# Side-chain swaps in a nanobody against a Dietzia HNH endonuclease

The starting design was a nanobody (VHH) modelled against an HNH endonuclease family protein from Dietzia. All structures and binding effects described here were predicted by computation, not measured in a laboratory.

Target sequence: MDRSAAGCEVSTGILVDPYTGRLVDAGVTGVRGIHVDHIYPLAAAWDLGAWRWRPERRAAFANDVDRNLLAVIGSVNSAKGDATPEDWMPPDVARHCFYAARYLTAAIAYGLPVTNADHQVLAKAVSRCPVGD

Starting nanobody: QVQLQESGGGSVQAGGSLTLSCAASGYTFSLSHMGWFRQAPGKENEGVAAISRGGDITTYADSVKGRFTISRDNAKDTVYLRMNSLKPEDTAIYYCASIIIDSGGSDYSEYWGQGTQVTVSS

Modelled complex:
């Protein structure tokens, strides 16, 4: 099964929320109900090393649709805020493998660190990933 | 209008100390993440130090670790850079910068000060 960066299925205003698996009709809930989340949070990135980058690289990170951006339910995004995996994981455990893979991919692509506490949470989540799927 | 104003620059002999200040206005300072940057003539801008919005996380360039200390006072809307054991290679224009992230984490803005000159003579 293809779990590409666009694993969130959006068709004719319908979003499958990547953190909960719930269907959301954007035509009913309105655009204010759908947020754009930075998987690796911008605030964490700044604090952990992105402050050293040239402004152009920070802008590329902030706008990297393929690696670090998701359309999500606004209430779920607000609950996450700027939290790293130590402090927040998707509410649906079935989404933990996906989230951990995306978080680690973004971190690797941009050379951003993962703290020991975050790594422990992410490693547990990756252990839930299907083998050979 | 977001404004950042650096002060405290000047000339000092090698081994001396200076403290830079950056006064912020026009936004909720306690929500911003701050950094100090410097640019020497003919060189690229480089990061010197950064501090989280709560002040609990600080990071430094390797070239200044142990000599420079970043701090902030959220009651005074000011970030500081205390520079000890200054070397001629610390000569540069020093800028403070702020990133402000909206409540949803989806957008951010970067703001920069005008810069203050630090000159370290041997």

Numbering is sequential along each chain and follows no antibody scheme.

The nanobody gathered around two helical tryptophans of the target, W46 and W51. Binder residues H33 (CDR1) and I99 (CDR3) lay against the first, A50 and T59 (CDR2) against the second, and framework F37 against both. In CDR3, I101 and Y108 covered target L42, while the backbones of G104 and G105 hydrogen-bonded to target N77 and H38, respectively. Salt bridges joined binder R53 to target D82 and binder E110 to target R58.

Every swap was made in the nanobody, and each design was compared with the current lead, initially this starting design.

## 1. A50L

The CDR2 swap A50L ranked worse. Alanine had rested against target W51, and the leucine design could not be placed reliably. A spot that suited a methyl group may have lacked room for a branched chain.

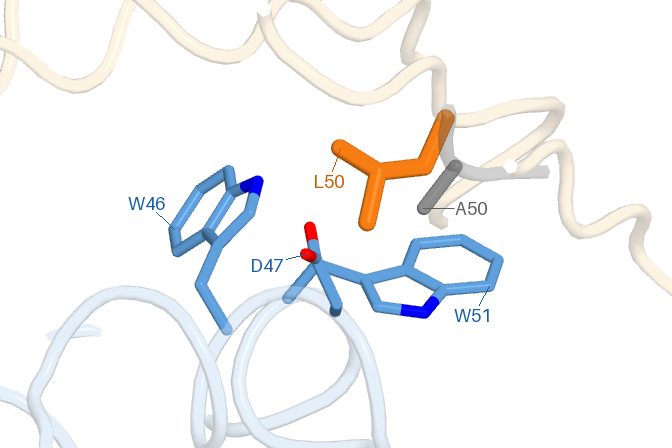
A50L beside target W46, D47 and W51, with the old side chain gray, the new one orange and target residues blue. In every panel, a dashed line is a polar contact in that particular model; the discussion ignores those that don't recur across predictions.

## 2. I99A

With I99A in CDR3, the modelled interface deteriorated. Isoleucine had packed against target W46, and trimming it probably sacrificed hydrophobic contact, although the new arrangement was uncertain.

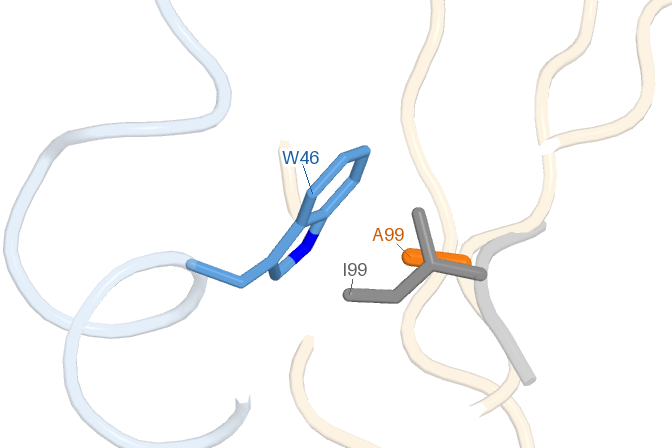
I99A beside target W46.

## 3. I57D and I99A

Pairing I57D with I99A was predicted to destabilize the complex. Binder I57 in CDR2 had only grazed target D47, and no dependable structure emerged for this design. An aspartate there might have repelled D47, but I99A had already hurt on its own, so I57D could not be blamed separately.

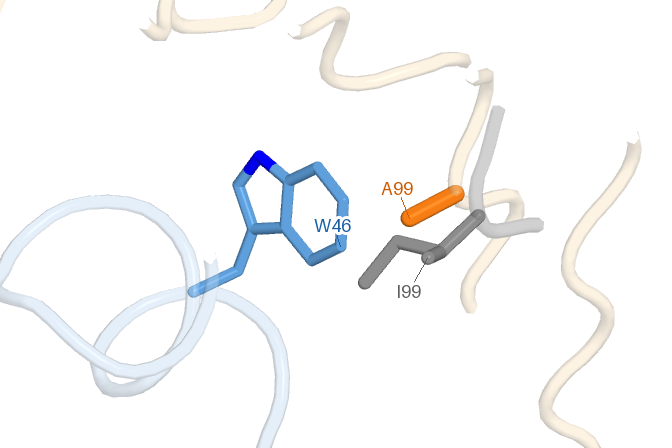
The I99A swap of this pair, with target W46.

## 4. Y108Q

Y108Q in CDR3 ranked lower than the current lead. Tyrosine had covered target L42 and A62 and hydrogen-bonded to the backbone of target A59. Glutamine's contacts were unresolved, but its flexible, polar chain was probably a poor substitute for a broad ring on this nonpolar patch.

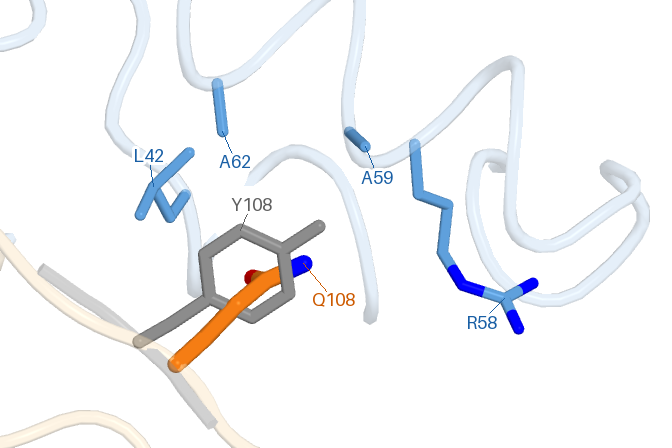
Y108Q near target L42, R58, A59 and A62.

## 5. G104F and Y108F

The modelled interface deteriorated when G104F and Y108F were combined in CDR3, and the binder's placement became uncertain. Replacing glycine may have strained the backbone that bonded to target N77, while Y108F removed the hydroxyl that presumably bonded to target A59. Either could have been responsible.

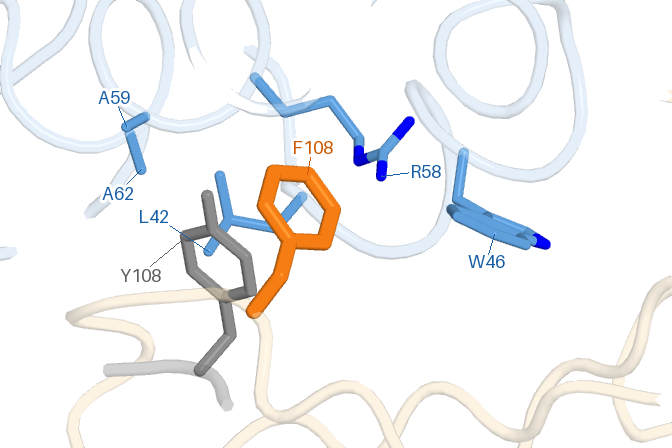
Y108F near target L42, W46, A59 and A62.

## 6. A50F

A50F ranked worse and gave no trustworthy pose. Aromatic rings can stack on tryptophan, but only where they fit. Together with the leucine result, this suggested that space beside target W51 was tight.

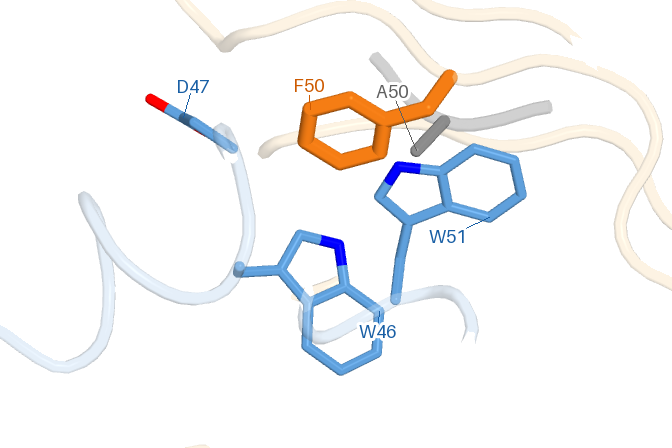
A50F beside target W46, D47 and W51.

## 7. G35H and I57L

Together, G35H in CDR1 and I57L in CDR2 were predicted to destabilize the complex. The original residues had just brushed target W46 and D47, respectively. Histidine may have crowded the space left by glycine, but without a reliable structure or separate swaps the cause remained open.

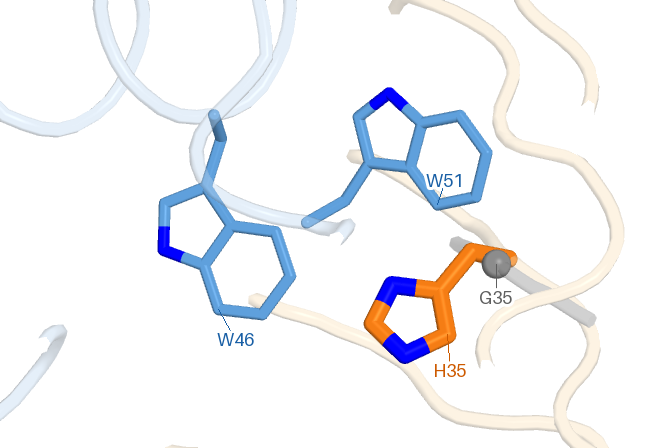
G35H near target W46 and W51.

## 8. T59F

The design carrying T59F in CDR2 ranked lower. Threonine had both nestled against target W51 and hydrogen-bonded to it. The new contacts were uncertain, but phenylalanine's greater bulk and lack of a hydroxyl were both plausible costs.

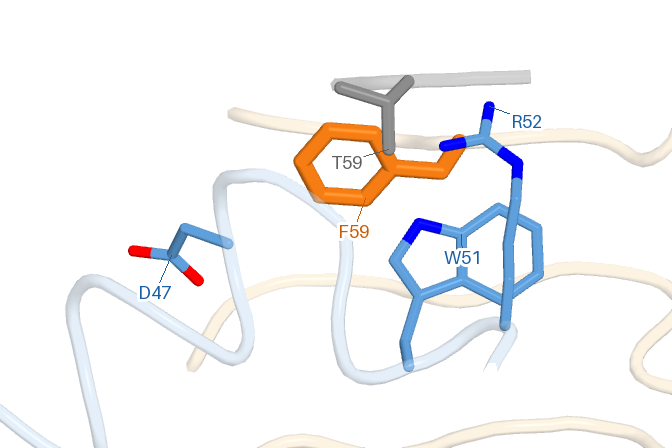
T59F near target D47, W51 and R52.

## 9. S52R

S52R in CDR2 made the modelled interface deteriorate. Serine had sat at the edge of contact with target D47. Arginine offered a complementary charge, yet no convincing pose resulted, perhaps because the long side chain did not fit.

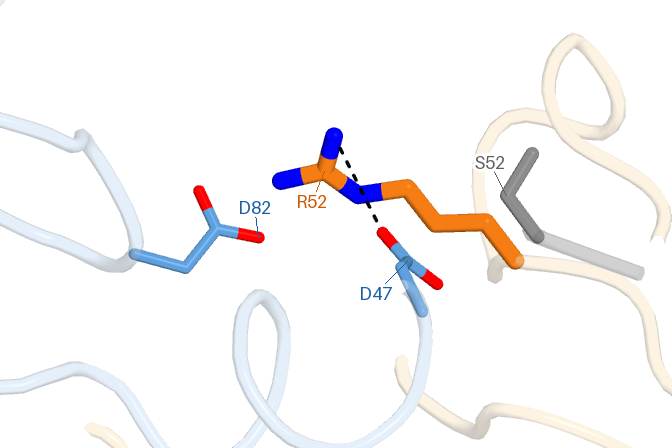
S52R with target D47 and D82.

## 10. I99F

With I99F, the modelled interface improved. Phenylalanine lay against target W46 as isoleucine had, and its flat ring probably matched the tryptophan surface more fully. That reading also fitted the loss seen with alanine. This design replaced the starting one as the current lead.

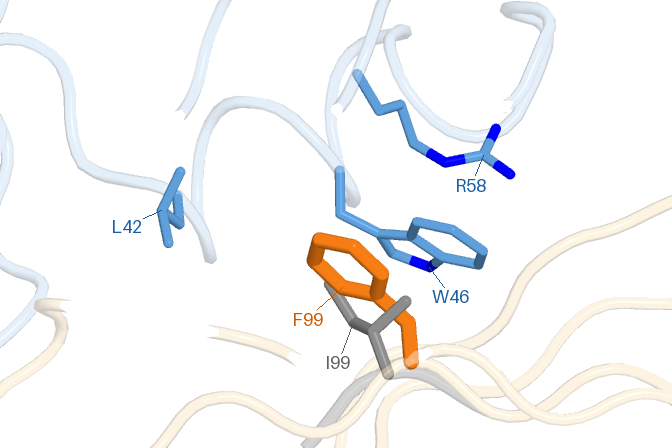
I99F near target L42, W46 and R58.

## 11. S106K and Y108F

Combining S106K and Y108F in CDR3 ranked far worse and left the pose in doubt. Serine had lightly touched target V36 and H38, where lysine may have been too large. Tyrosine's hydrogen bond to the target A59 backbone was presumably lost too. Both designs containing Y108F fared poorly, but neither isolated it.

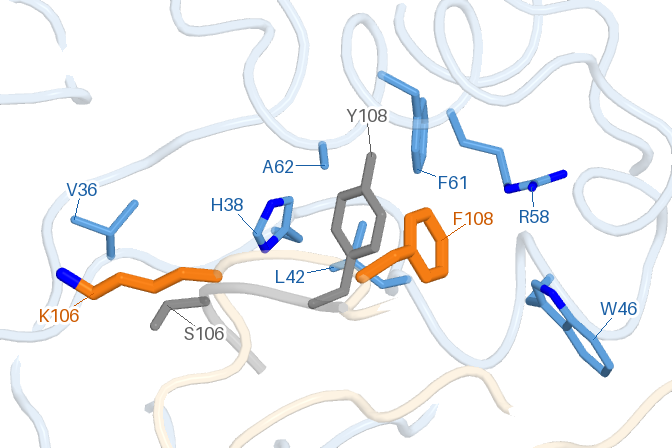
S106K and Y108F with target residues including V36, H38, L42 and A62.

## 12. R53Q and G104R

R53Q in CDR2 with G104R in CDR3 was predicted to stabilize the complex. Binder Q53 gave up the salt bridge to target D82 and scarcely reached that residue. Binder R104 kept the backbone hydrogen bond to target N77 and added packing and hydrogen bonding with H35, on a target strand.

Arginine's long stem and polar tip suit this double role. The gain plausibly outweighed the lost bridge, though the swaps were not tested apart. Both joined F99 in the current lead.

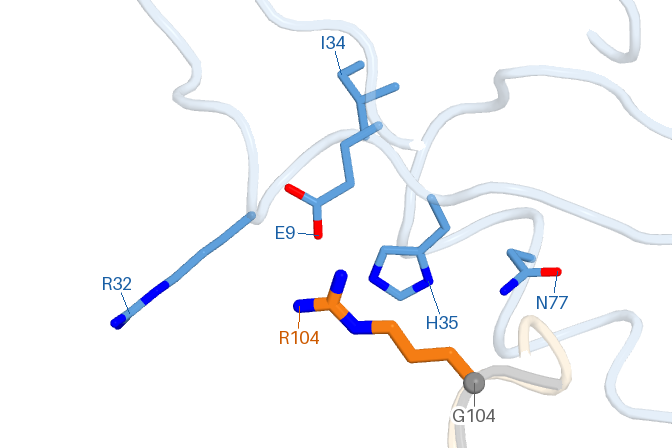
G104R near target R32, I34, H35 and N77.

## 13. H33R and F99Y

The design with H33R and F99Y ranked higher. Binder R33 retained histidine's packing against target A43 and W46, and it now lay along target D47, with a salt bridge in place of the earlier hydrogen bond. Binder Y99 stayed on target W46 but lacked the contact with target L42 that F99 had made in the preceding lead.

Elsewhere, binder S106 gained a hydrogen bond to the target V36 backbone, and binder I57 lost its packing against target D47. Charge pairing was a reasonable explanation for the gain, but neither swap could be credited alone. Both were carried forward in the current lead.

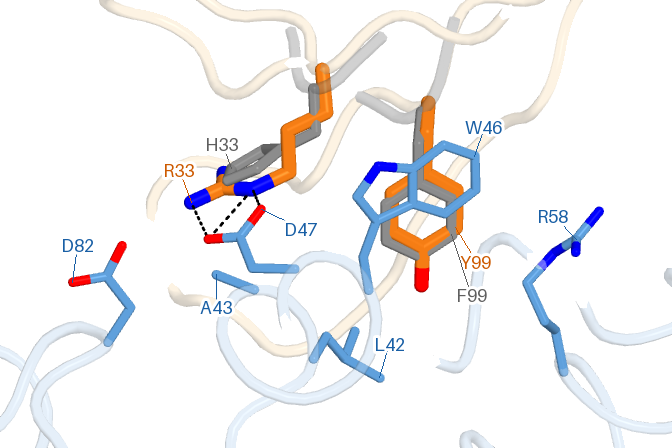
H33R and F99Y near target L42, A43, W46 and D47.

## 14. Y99M and E110K

The modelled interface deteriorated sharply with Y99M and E110K in CDR3, and the binder could not be positioned with confidence. Methionine removed the ring that had met target W46, while lysine reversed the charge that had paired with target R58. Repulsion and poorer packing may both have contributed.

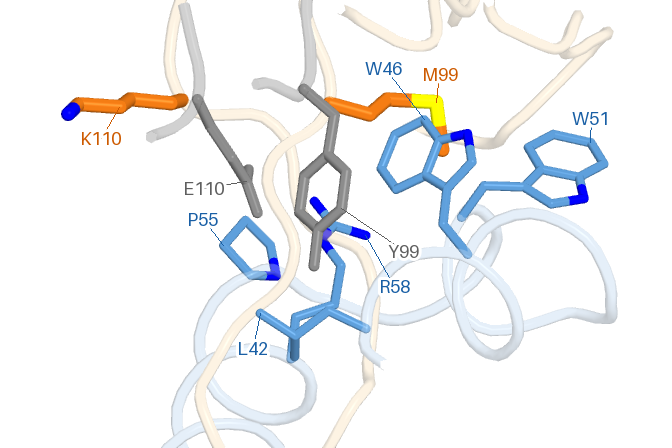
Y99M and E110K laid onto the earlier design's pose, with target residues including W46 and R58.

## 15. G105E and S106N

G105E and S106N, neighbours in CDR3, ranked lower together. Binder position 105 lost its backbone hydrogen bond to target H38, and the glutamate found no lasting partner. Binder N106 still touched target V36 but hydrogen-bonded to target H38 instead of the V36 backbone. The smaller original pair seemed to fit this strand better.

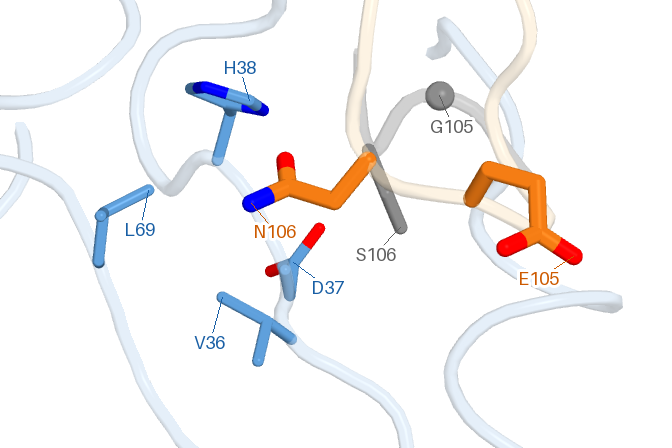
G105E and S106N near target V36, D37 and H38.

## 16. R104S and E110W

R104S with E110W was predicted to destabilize the complex greatly. No reliable pose showed the new contacts. Serine was probably too short to reproduce arginine's interactions with target H35, and tryptophan could not form the salt bridge to target R58. Their shares of the loss were unknown.

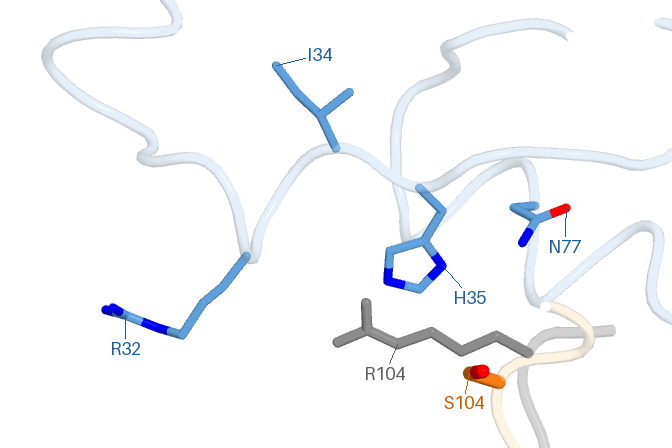
R104S near target R32, I34, H35 and N77.

## 17. I100V

I100V in CDR3 left the ranking essentially unchanged. Neither residue made persistent contact with the target, which probably explained why a slightly shorter side chain mattered little. The swap was not kept.

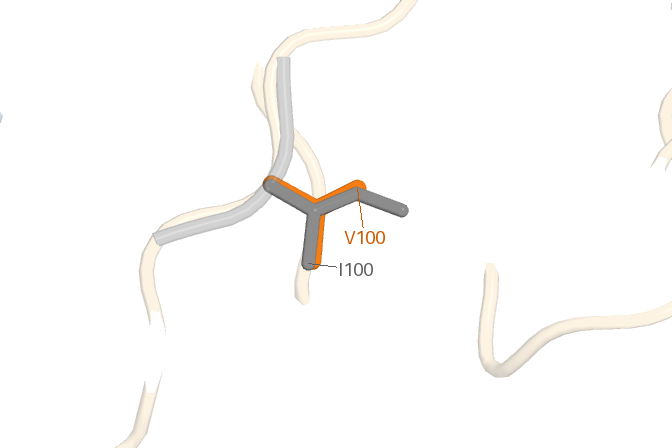
I100V, with no target residue close enough to be drawn.

## The final design and what the predictions favored

Design 13 was the best overall. It carried H33R, R53Q, I99Y and G104R relative to the starting design, ranked far better than that design, and had a confidently predicted interface.

Final nanobody: QVQLQESGGGSVQAGGSLTLSCAASGYTFSLSRMGWFRQAPGKENEGVAAISQGGDITTYADSVKGRFTISRDNAKDTVYLRMNSLKPEDTAIYYCASYIIDSRGSDYSEYWGQGTQVTVSS

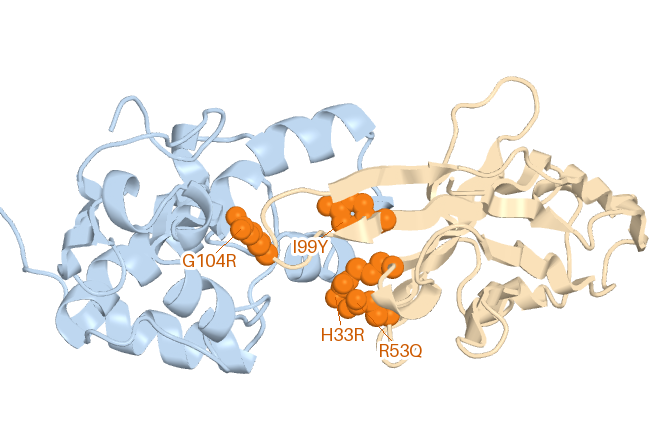
The final complex, with the target pale blue, the binder pale orange and side chains that differ from the start as orange spheres.

The predictions favored a close fit around the target's tryptophans: an aromatic ring at binder position 99 against W46, and a small A50 and hydrogen-bonding T59 against W51, alongside framework F37. Binder I101 and Y108 supplied hydrophobic cover for the patch around target L42.

Around this core, the favored design paired binder R33 with target D47, binder E110 with target R58, and framework E44 with target R54, while the backbone of binder Y60 bonded to target R52. Along the target strand, it placed a long, hydrogen-bonding arginine at position 104 against target H35, followed by the small G105 and S106. The salt bridge to target D82 was dispensable, at least alongside G104R.

Single swaps argued against bulk at binder positions 50, 52 and 59, trimming position 99 to alanine, and exchanging the ring at 108 for glutamine. Paired swaps argued, less directly, against enlarging positions 35, 105 and 106, removing the Y108 hydroxyl, or giving up the negative charge at 110.